Biochemist: The target is a replication protein A OB domain-containing protein from Rotaria, possibly just one domain of it, and the binder is a 66-residue minibinder.

Target sequence: MLCIIFYIRYRWKLHAIVSCKHPKRTFSNLNGEGEISTFDLVDNTSAINLIAFNLDSYIMSNKLIEGQSYEFDGLSIRSVDDLYKKLPHEFQLMVNKTTTVREITMSFNYELTYNFINLNRIETLPLNSIIDVEVTVLRDYGITAGITNGNSWVRREIHAAQDGVHIKLTLWNEQAKTIPKSIIQKTLKIKNIKVDFFNGSRTLVTMANTRIAII

Starting binder: DAERALERAFERLERAYENRSDAFDEWRRSPGGLSRPFFLPERLQREYDEAFDVYEAALRAWERSR

This is the structural model for those sequences.
Amino acid sequence: MLCIIFYIRYRWKLHAIVSCKHPKRTFSNLNGEGEISTFDLVDNTSAINLIAFNLDSYIMSNKLIEGQSYEFDGLSIRSVDDLYKKLPHEFQLMVNKTTTVREITMSFNYELTYNFINLNRIETLPLNSIIDVEVTVLRDYGITAGITNGNSWVRREIHAAQDGVHIKLTLWNEQAKTIPKSIIQKTLKIKNIKVDFFNGSRTLVTMANTRIAII
Amino acid sequence: DAERALERAFERLERAYENRSDAFDEWRRSPGGLSRPFFLPERLQREYDEAFDVYEAALRAWERSR
Repeated sequence: MLCIIFYIRYRWKLHAIVSCKHPKRTFSNLNGEGEISTFDLVDNTSAINLIAFNLDSYIMSNKLIEGQSYEFDGLSIRSVDDLYKKLPHEFQLMVNKTTTVREITMSFNYELTYNFINLNRIETLPLNSIIDVEVTVLRDYGITAGITNGNSWVRREIHAAQDGVHIKLTLWNEQAKTIPKSIIQKTLKIKNIKVDFFNGSRTLVTMANTRIAII
Repeated sequence: DAERALERAFERLERAYENRSDAFDEWRRSPGGLSRPFFLPERLQREYDEAFDVYEAALRAWERSR
């Protein structure tokens, strides 16, 4: 009974908005294949990541809606800092067998939390790294459309810079369509953009959960 | 005794949770699993919901007995 008593004594409720719903991922390990969902949660003071595995991932990814407020109860806290880093810890929340979620009405202005990476560091990052950047638009090459393997796509290429460092941005589908035409010389704050490689250099490519703010 | 009732309720909840997880895992391992919808059997969901209700009641009773 020691484990259950410990969890009960530290049980708490969280009221938060789902500010970002990340694409579901799959993994393989010694126990077979599984799935992972992650969500950014915000309240009026802070932001934290929520993770769910397997059936919990399936349930939460089908239940949680971006922009909607929830009360979470029975969550676990998980450290993401491990023995290899020796750095200040980072925590995330995890869904477990005692977790409940109910929709609530909560409204407040919130800003996305960014962890900006300077463009001059992109060449040292692993491919497929997901980062946040702040860049100035130098050129916008406009929208191109096509079909690959029966799937239609829309693409918009942008040449951007930060502090003299240049990079190509590729915006896909809805991000390509919803960004206005008059963005040259505007600053973009971009959350959750992927480091990719094309034609001999690193590029940045949007994903379904990429968020772009135009300043 | 409130503690023992809570322990039994938690173990029941764990079993019901695992039964749901096993059904999901079986669906996922079947041919075409992730590409087709998962339908959780109503019996397994009901067993989990009932176990959760008993767990919450036992938890409240234990909290009052402290």

Where do they meet?

Structural biologist: The binder's two helices and connecting loop cover a site that includes the target's helical I4 and I8, its stretches E33 to E35 and N54 to Y58, and its K97, T98 and T100. All structures and changes in binding here are predictions, not measurements.

Biochemist: With the start as the working design, what does F24H+Y55E do?

Structural biologist: Predicted binding is much weaker. F24, in the binder's first helix, lies against target N54, L55 and Y58, while Y55, in the second, meets target T98. The mutant has no reliable placement. Making both positions more polar probably sacrifices packing, though their effects cannot be separated.

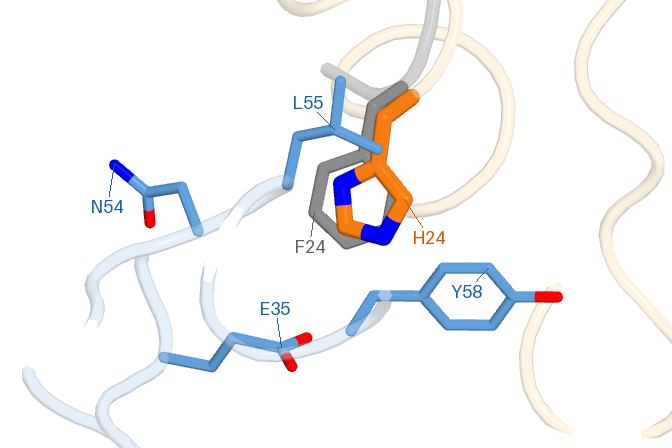
F24H beside target E35, N54, L55 and Y58, with the old side chain gray, the new one orange and target residues blue. The close-ups each come from a single predicted structure, whose polar contacts are dashed; only those that persist from model to model count as bonds in the text.

Biochemist: And Y17W+Y55H?

Structural biologist: That is expected to reduce affinity. First-helix Y17 hydrogen-bonds to target D56 and rests against D56, N96 and K97; tryptophan lacks the hydroxyl and keeps only K97. H55 loses target T98 and merely grazes I8, although binder W62 gains target I5.

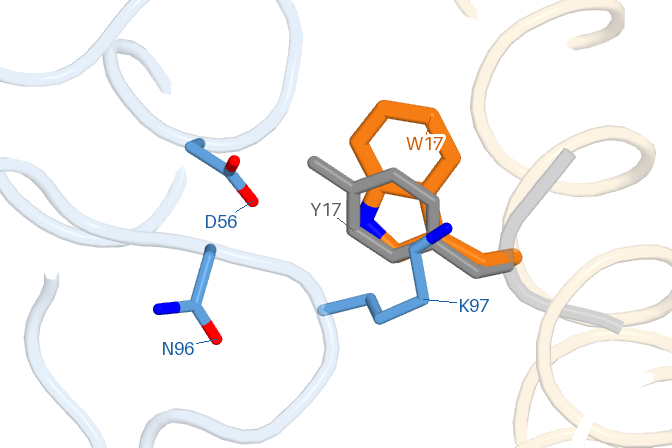
Y17W with target D56, N96 and K97.

Biochemist: What about F10W+F52I, one edit in each helix?

Structural biologist: It is predicted to be damaging. W10 keeps target I4 and K97 and adds Y7 and T98, while I52 retains target T98 and T100. Binder E14 gains a salt bridge to target K97, but binder E56 nears the like-charged target D73. The contacts do not clearly explain the decline.

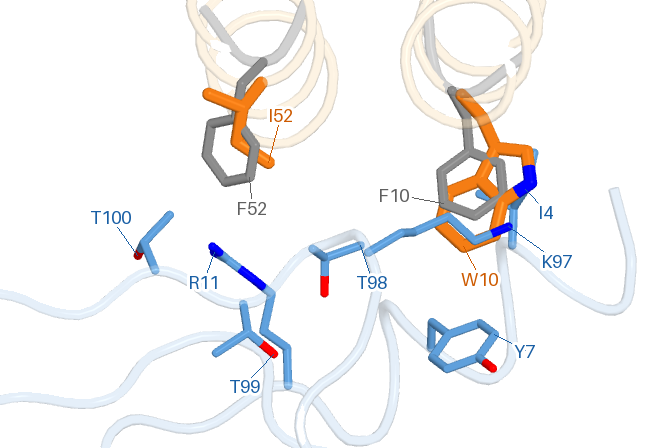
F10W+F52I with target I4, Y7, K97, T98 and T100.

Biochemist: How does Y17F+Y48E fare?

Structural biologist: Expected affinity falls sharply, and no dependable complex emerges. Both tyrosines make hydrogen bonds, Y17 to target D56 and second-helix Y48 to the backbone of target K97. Removing both hydroxyls plausibly takes away bonds that hold the binder in register.

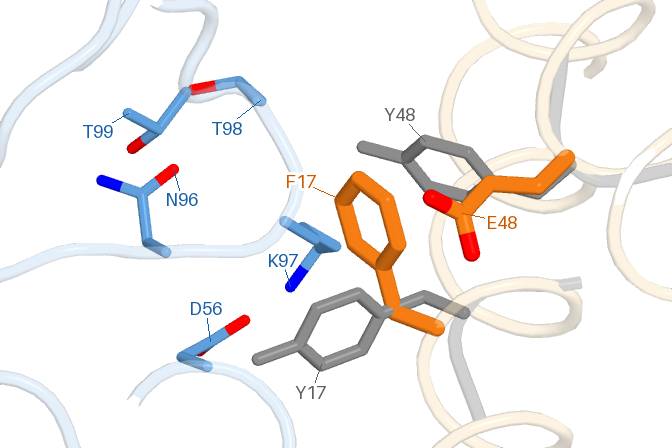
Y17F+Y48E laid onto the working design's pose, near target D56, N96 and K97.

Biochemist: What happens with F24L+F38L?

Structural biologist: Predicted binding is far weaker, with no settled arrangement. Binder F24 and the loop's F38 both lean on target L55 and Y58. Leucine is still hydrophobic, so this patch may need the size or flat face of a ring at one or both positions.

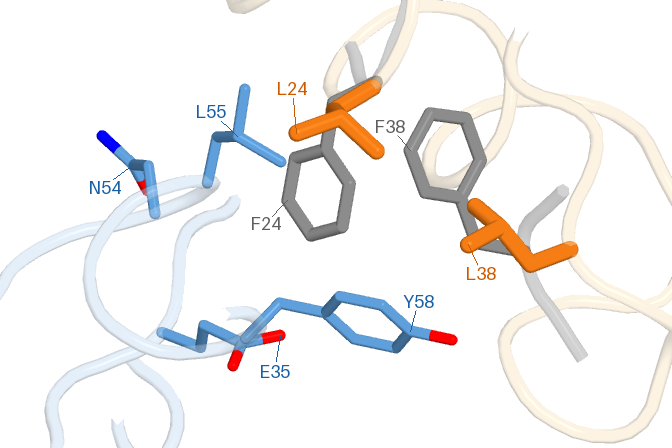
F24L+F38L laid onto the working design's pose, near target N54, L55 and Y58.

Biochemist: And E18N+Y55W?

Structural biologist: Predicted binding is stronger, and this mutant becomes the working design. First-helix position 18 has no lasting target contact before or after. W55 keeps target T98 and adds R11, and binder E14 gains a salt bridge to target K97. The broader ring probably helps by covering more surface, but E18N could contribute too.

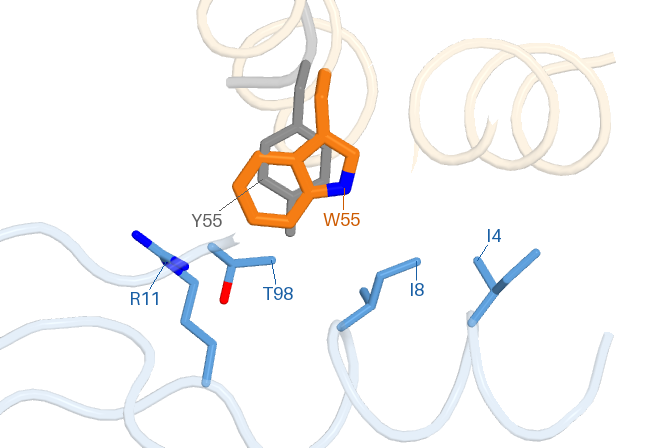
Y55W with target I4, I8, R11 and T98.

Biochemist: What does L13Y+Y17F do?

Structural biologist: It is predicted to be severely damaging, leaving the binder's position uncertain. First-helix L13 only brushes target K97 and T98, whereas Y17 bonds to target D56. Both mutants containing Y17F fare badly, which points to the missing hydroxyl, although neither isolates it.

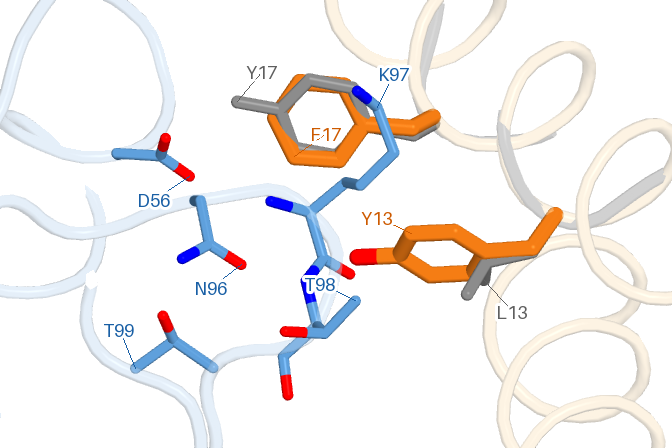
L13Y+Y17F laid onto the working design's pose, near target D56, K97 and T98.

Biochemist: How about D25V+R28A, late in the first helix?

Structural biologist: Expected affinity drops. V25 loses a faint contact with target N54, and where R28 skims target E33 and G34, alanine skims only E33. Binder R29 gains a hydrogen bond to the target's N31 backbone and binder L34 meets target T26, while binder R66 approaches the similarly positive target R9. These mixed changes offer no clear cause.

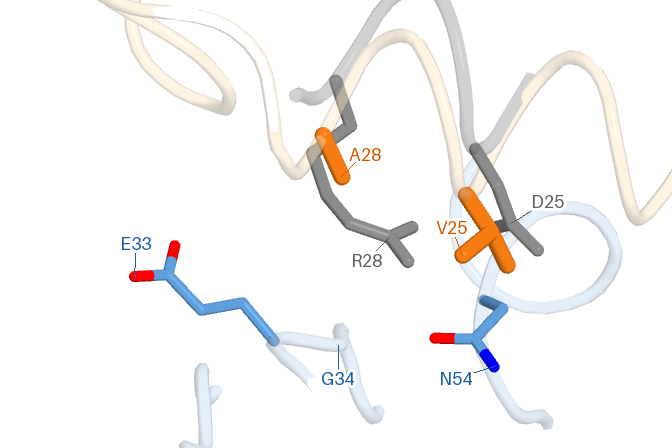
D25V+R28A with target E33, G34 and N54.

Biochemist: And R20E+F52Y?

Structural biologist: Predicted binding is much weaker, and the binder sits differently. R20, in the first helix, originally contacts target L55, and F52 contacts target T98 and T100. Now E20 forms a salt bridge with target R139 and a hydrogen bond with Y141, while Y52 lies along target G142 to T144. New bonds elsewhere need not make up for leaving the original contacts.

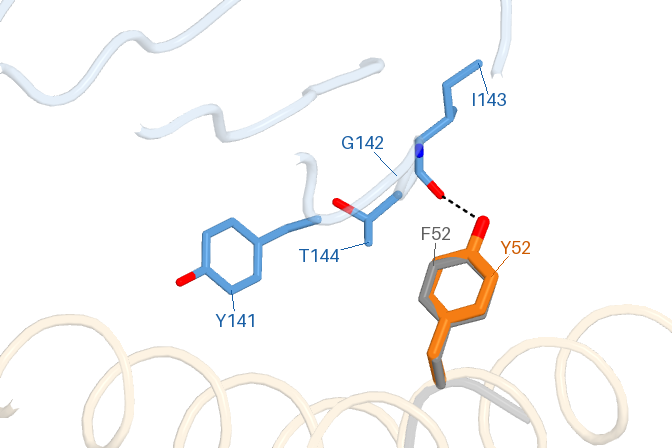
F52Y with target Y141, G142, I143 and T144, the old binder laid onto the new pose.

Biochemist: What comes of Y17N+F24W?

Structural biologist: It is expected to reduce affinity. N17 retains target K97 but loses D56 and N96, probably because it is too short. W24 touches the same target residues as phenylalanine, E35, N54, L55 and Y58, although binder F38 slips off target L55.

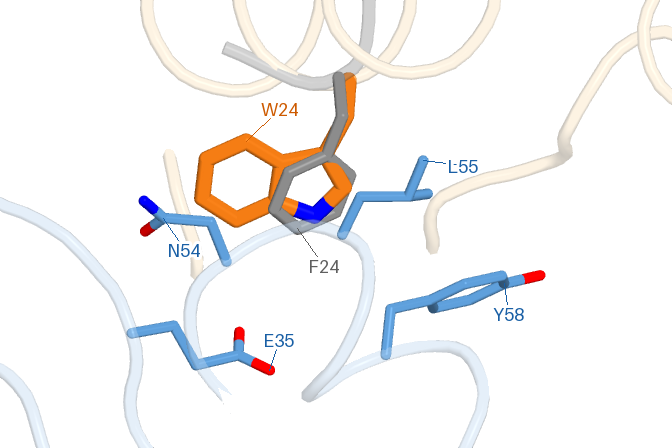
F24W with target E35, N54, L55 and Y58.

Biochemist: And F10Y+R28Q?

Structural biologist: Predicted binding is weaker. In the working design F10 contacts target I4, Y7 and K97, and tyrosine gives up Y7. Q28 grazes target E33 and G34 as arginine does. A hydroxyl by a hydrophobic patch, or lost positive charge near a glutamate, could be responsible.

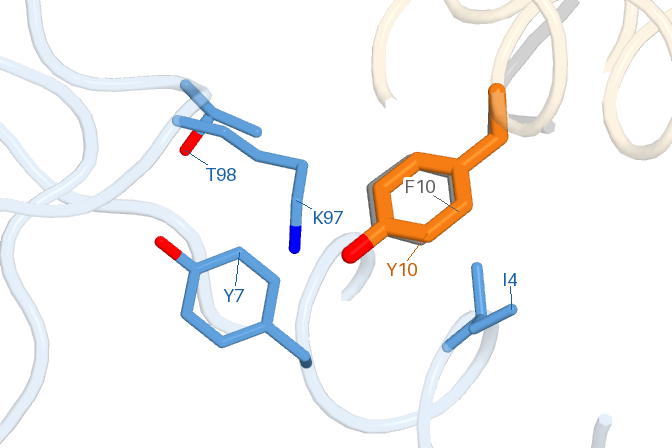
F10Y with target I4, Y7, K97 and T98.

Biochemist: How does E14V+Y17V turn out?

Structural biologist: The pair is predicted to be highly damaging, with no trustworthy docking. Valine can replace neither the salt bridge from E14 to target K97 nor the hydrogen bond from Y17 to target D56, so the first helix presumably loses both polar anchors.

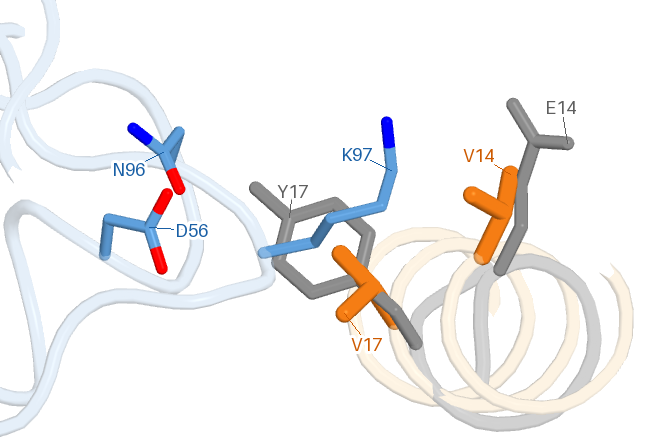
E14V+Y17V laid onto the working design's pose, near target D56, N96 and K97.

Biochemist: What about Y17S+F52Y?

Structural biologist: Expected affinity is greatly reduced, and the binder cannot be placed reliably. Serine has a hydroxyl but probably cannot reach target D56 as Y17 does. Tyrosine at 52 also adds a polar group where phenylalanine sits against target T98 and T100.

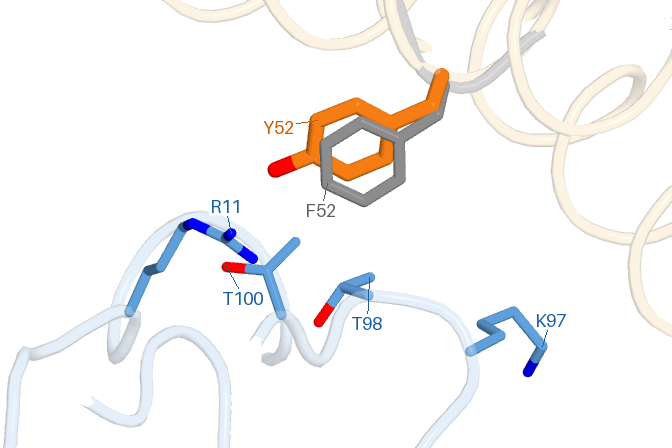
F52Y laid onto the working design's pose, near target R11, K97, T98 and T100.

Biochemist: And L13V+R28Y?

Structural biologist: Binding is predicted to weaken. Y28 turns a glancing contact into packing along target E33 to E35, with a hydrogen bond to the G34 backbone. However, V13 no longer brushes target T98, binder Y17 loses target N96, and binder F38 loses target L55. Those losses may outweigh the local gain.

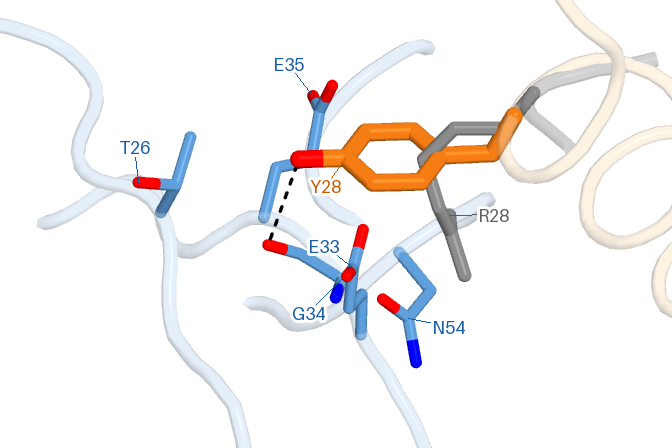
R28Y with target E33, G34 and E35.

Biochemist: What does Y48F+F52D do?

Structural biologist: Predicted binding is far weaker, without a credible bound structure. F48 lacks the hydroxyl that bonds to the target's K97 backbone in the starting design. D52 puts a short, charged group where a ring covers target T98 and T100, and burying that charge is likely costly.

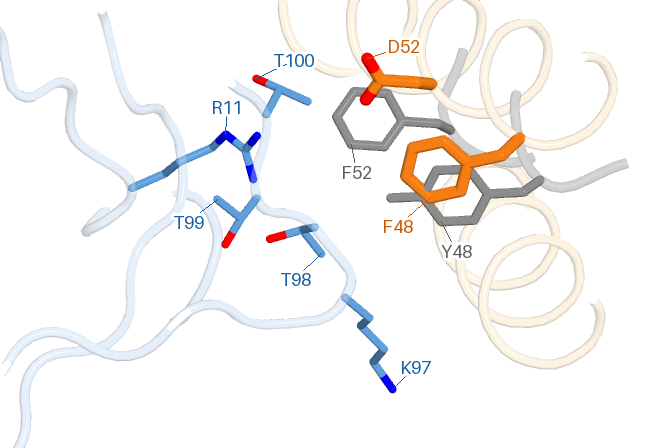
Y48F+F52D with target K97, T98 and T100.

Biochemist: How about L13W+E26R?

Structural biologist: It is expected to enhance affinity, and both edits join the working design. Where leucine only brushes target K97 and T98, W13 settles against T98 and T100. First-helix position 26 has no steady contact either way. Binder F10 trades target Y7 and K97 for T98, binder Y17 trades target N96 for L55, and binder S21 also meets L55. Tryptophan's reach is the likelier cause, though the charge reversal may matter.

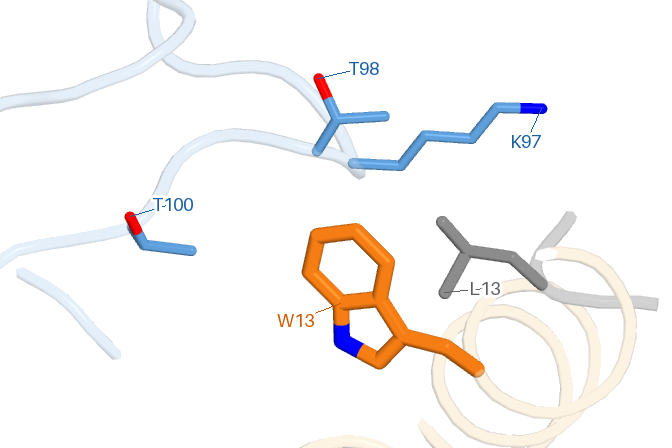
L13W with target K97, T98 and T100.

Biochemist: And S21W+R28Y?

Structural biologist: That is predicted to be very damaging, with no convincing placement. Small S21 sits against target L55, and R28 now hydrogen-bonds to the target's E33 backbone and contacts N54. The other R28Y mutant still docks, so crowding by W21 is a reasonable suspicion, although the backgrounds differ.

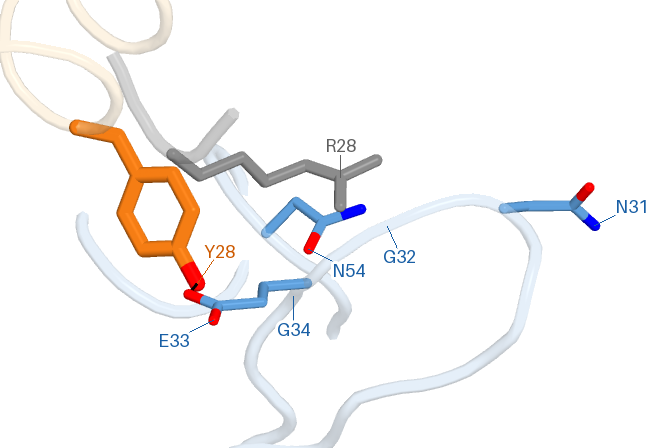
R28Y with target N31, G32, E33, G34 and N54.

Biochemist: Which design is best overall?

Structural biologist: The one carrying L13W+E18N+E26R+Y55W. Its predicted binding is much stronger than the start's, and its interface is modelled with confidence.

Final binder: DAERALERAFERWERAYNNRSDAFDRWRRSPGGLSRPFFLPERLQREYDEAFDVWEAALRAWERSR

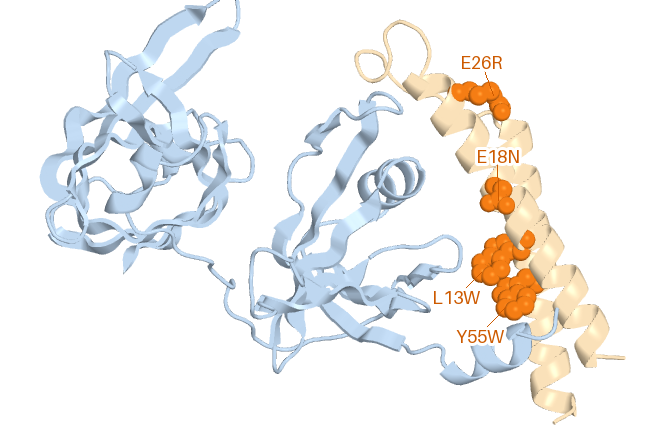
The whole final complex, with the target pale blue, the binder pale orange and side chains that differ from the start as orange spheres.

Biochemist: So what does this target want from a binder?

Structural biologist: The predictions favor broad aromatic packing with a few polar anchors. Binder W13 and F52 cover target T100, with W13 also on T98. Binder F10 meets target I4 and T98, and W55 ends up on target I4 and I8. Binder F24 and F38 share target Y58. Among polar groups, the predictions favor keeping tyrosine at 17 for target D56, glutamate at 14 for target K97, and arginine at 28 for the target's E33 backbone.

They argue against replacing Y17 or Y48, putting acids at 20, 52 or 55, shrinking the rings at 24 and 38, or adding bulk at 21. Size alone is no guide, since mutants with tryptophan at 10, 17 or 24 also have weaker predicted binding. Because every mutant pairs two edits, each preference for a single position remains an inference.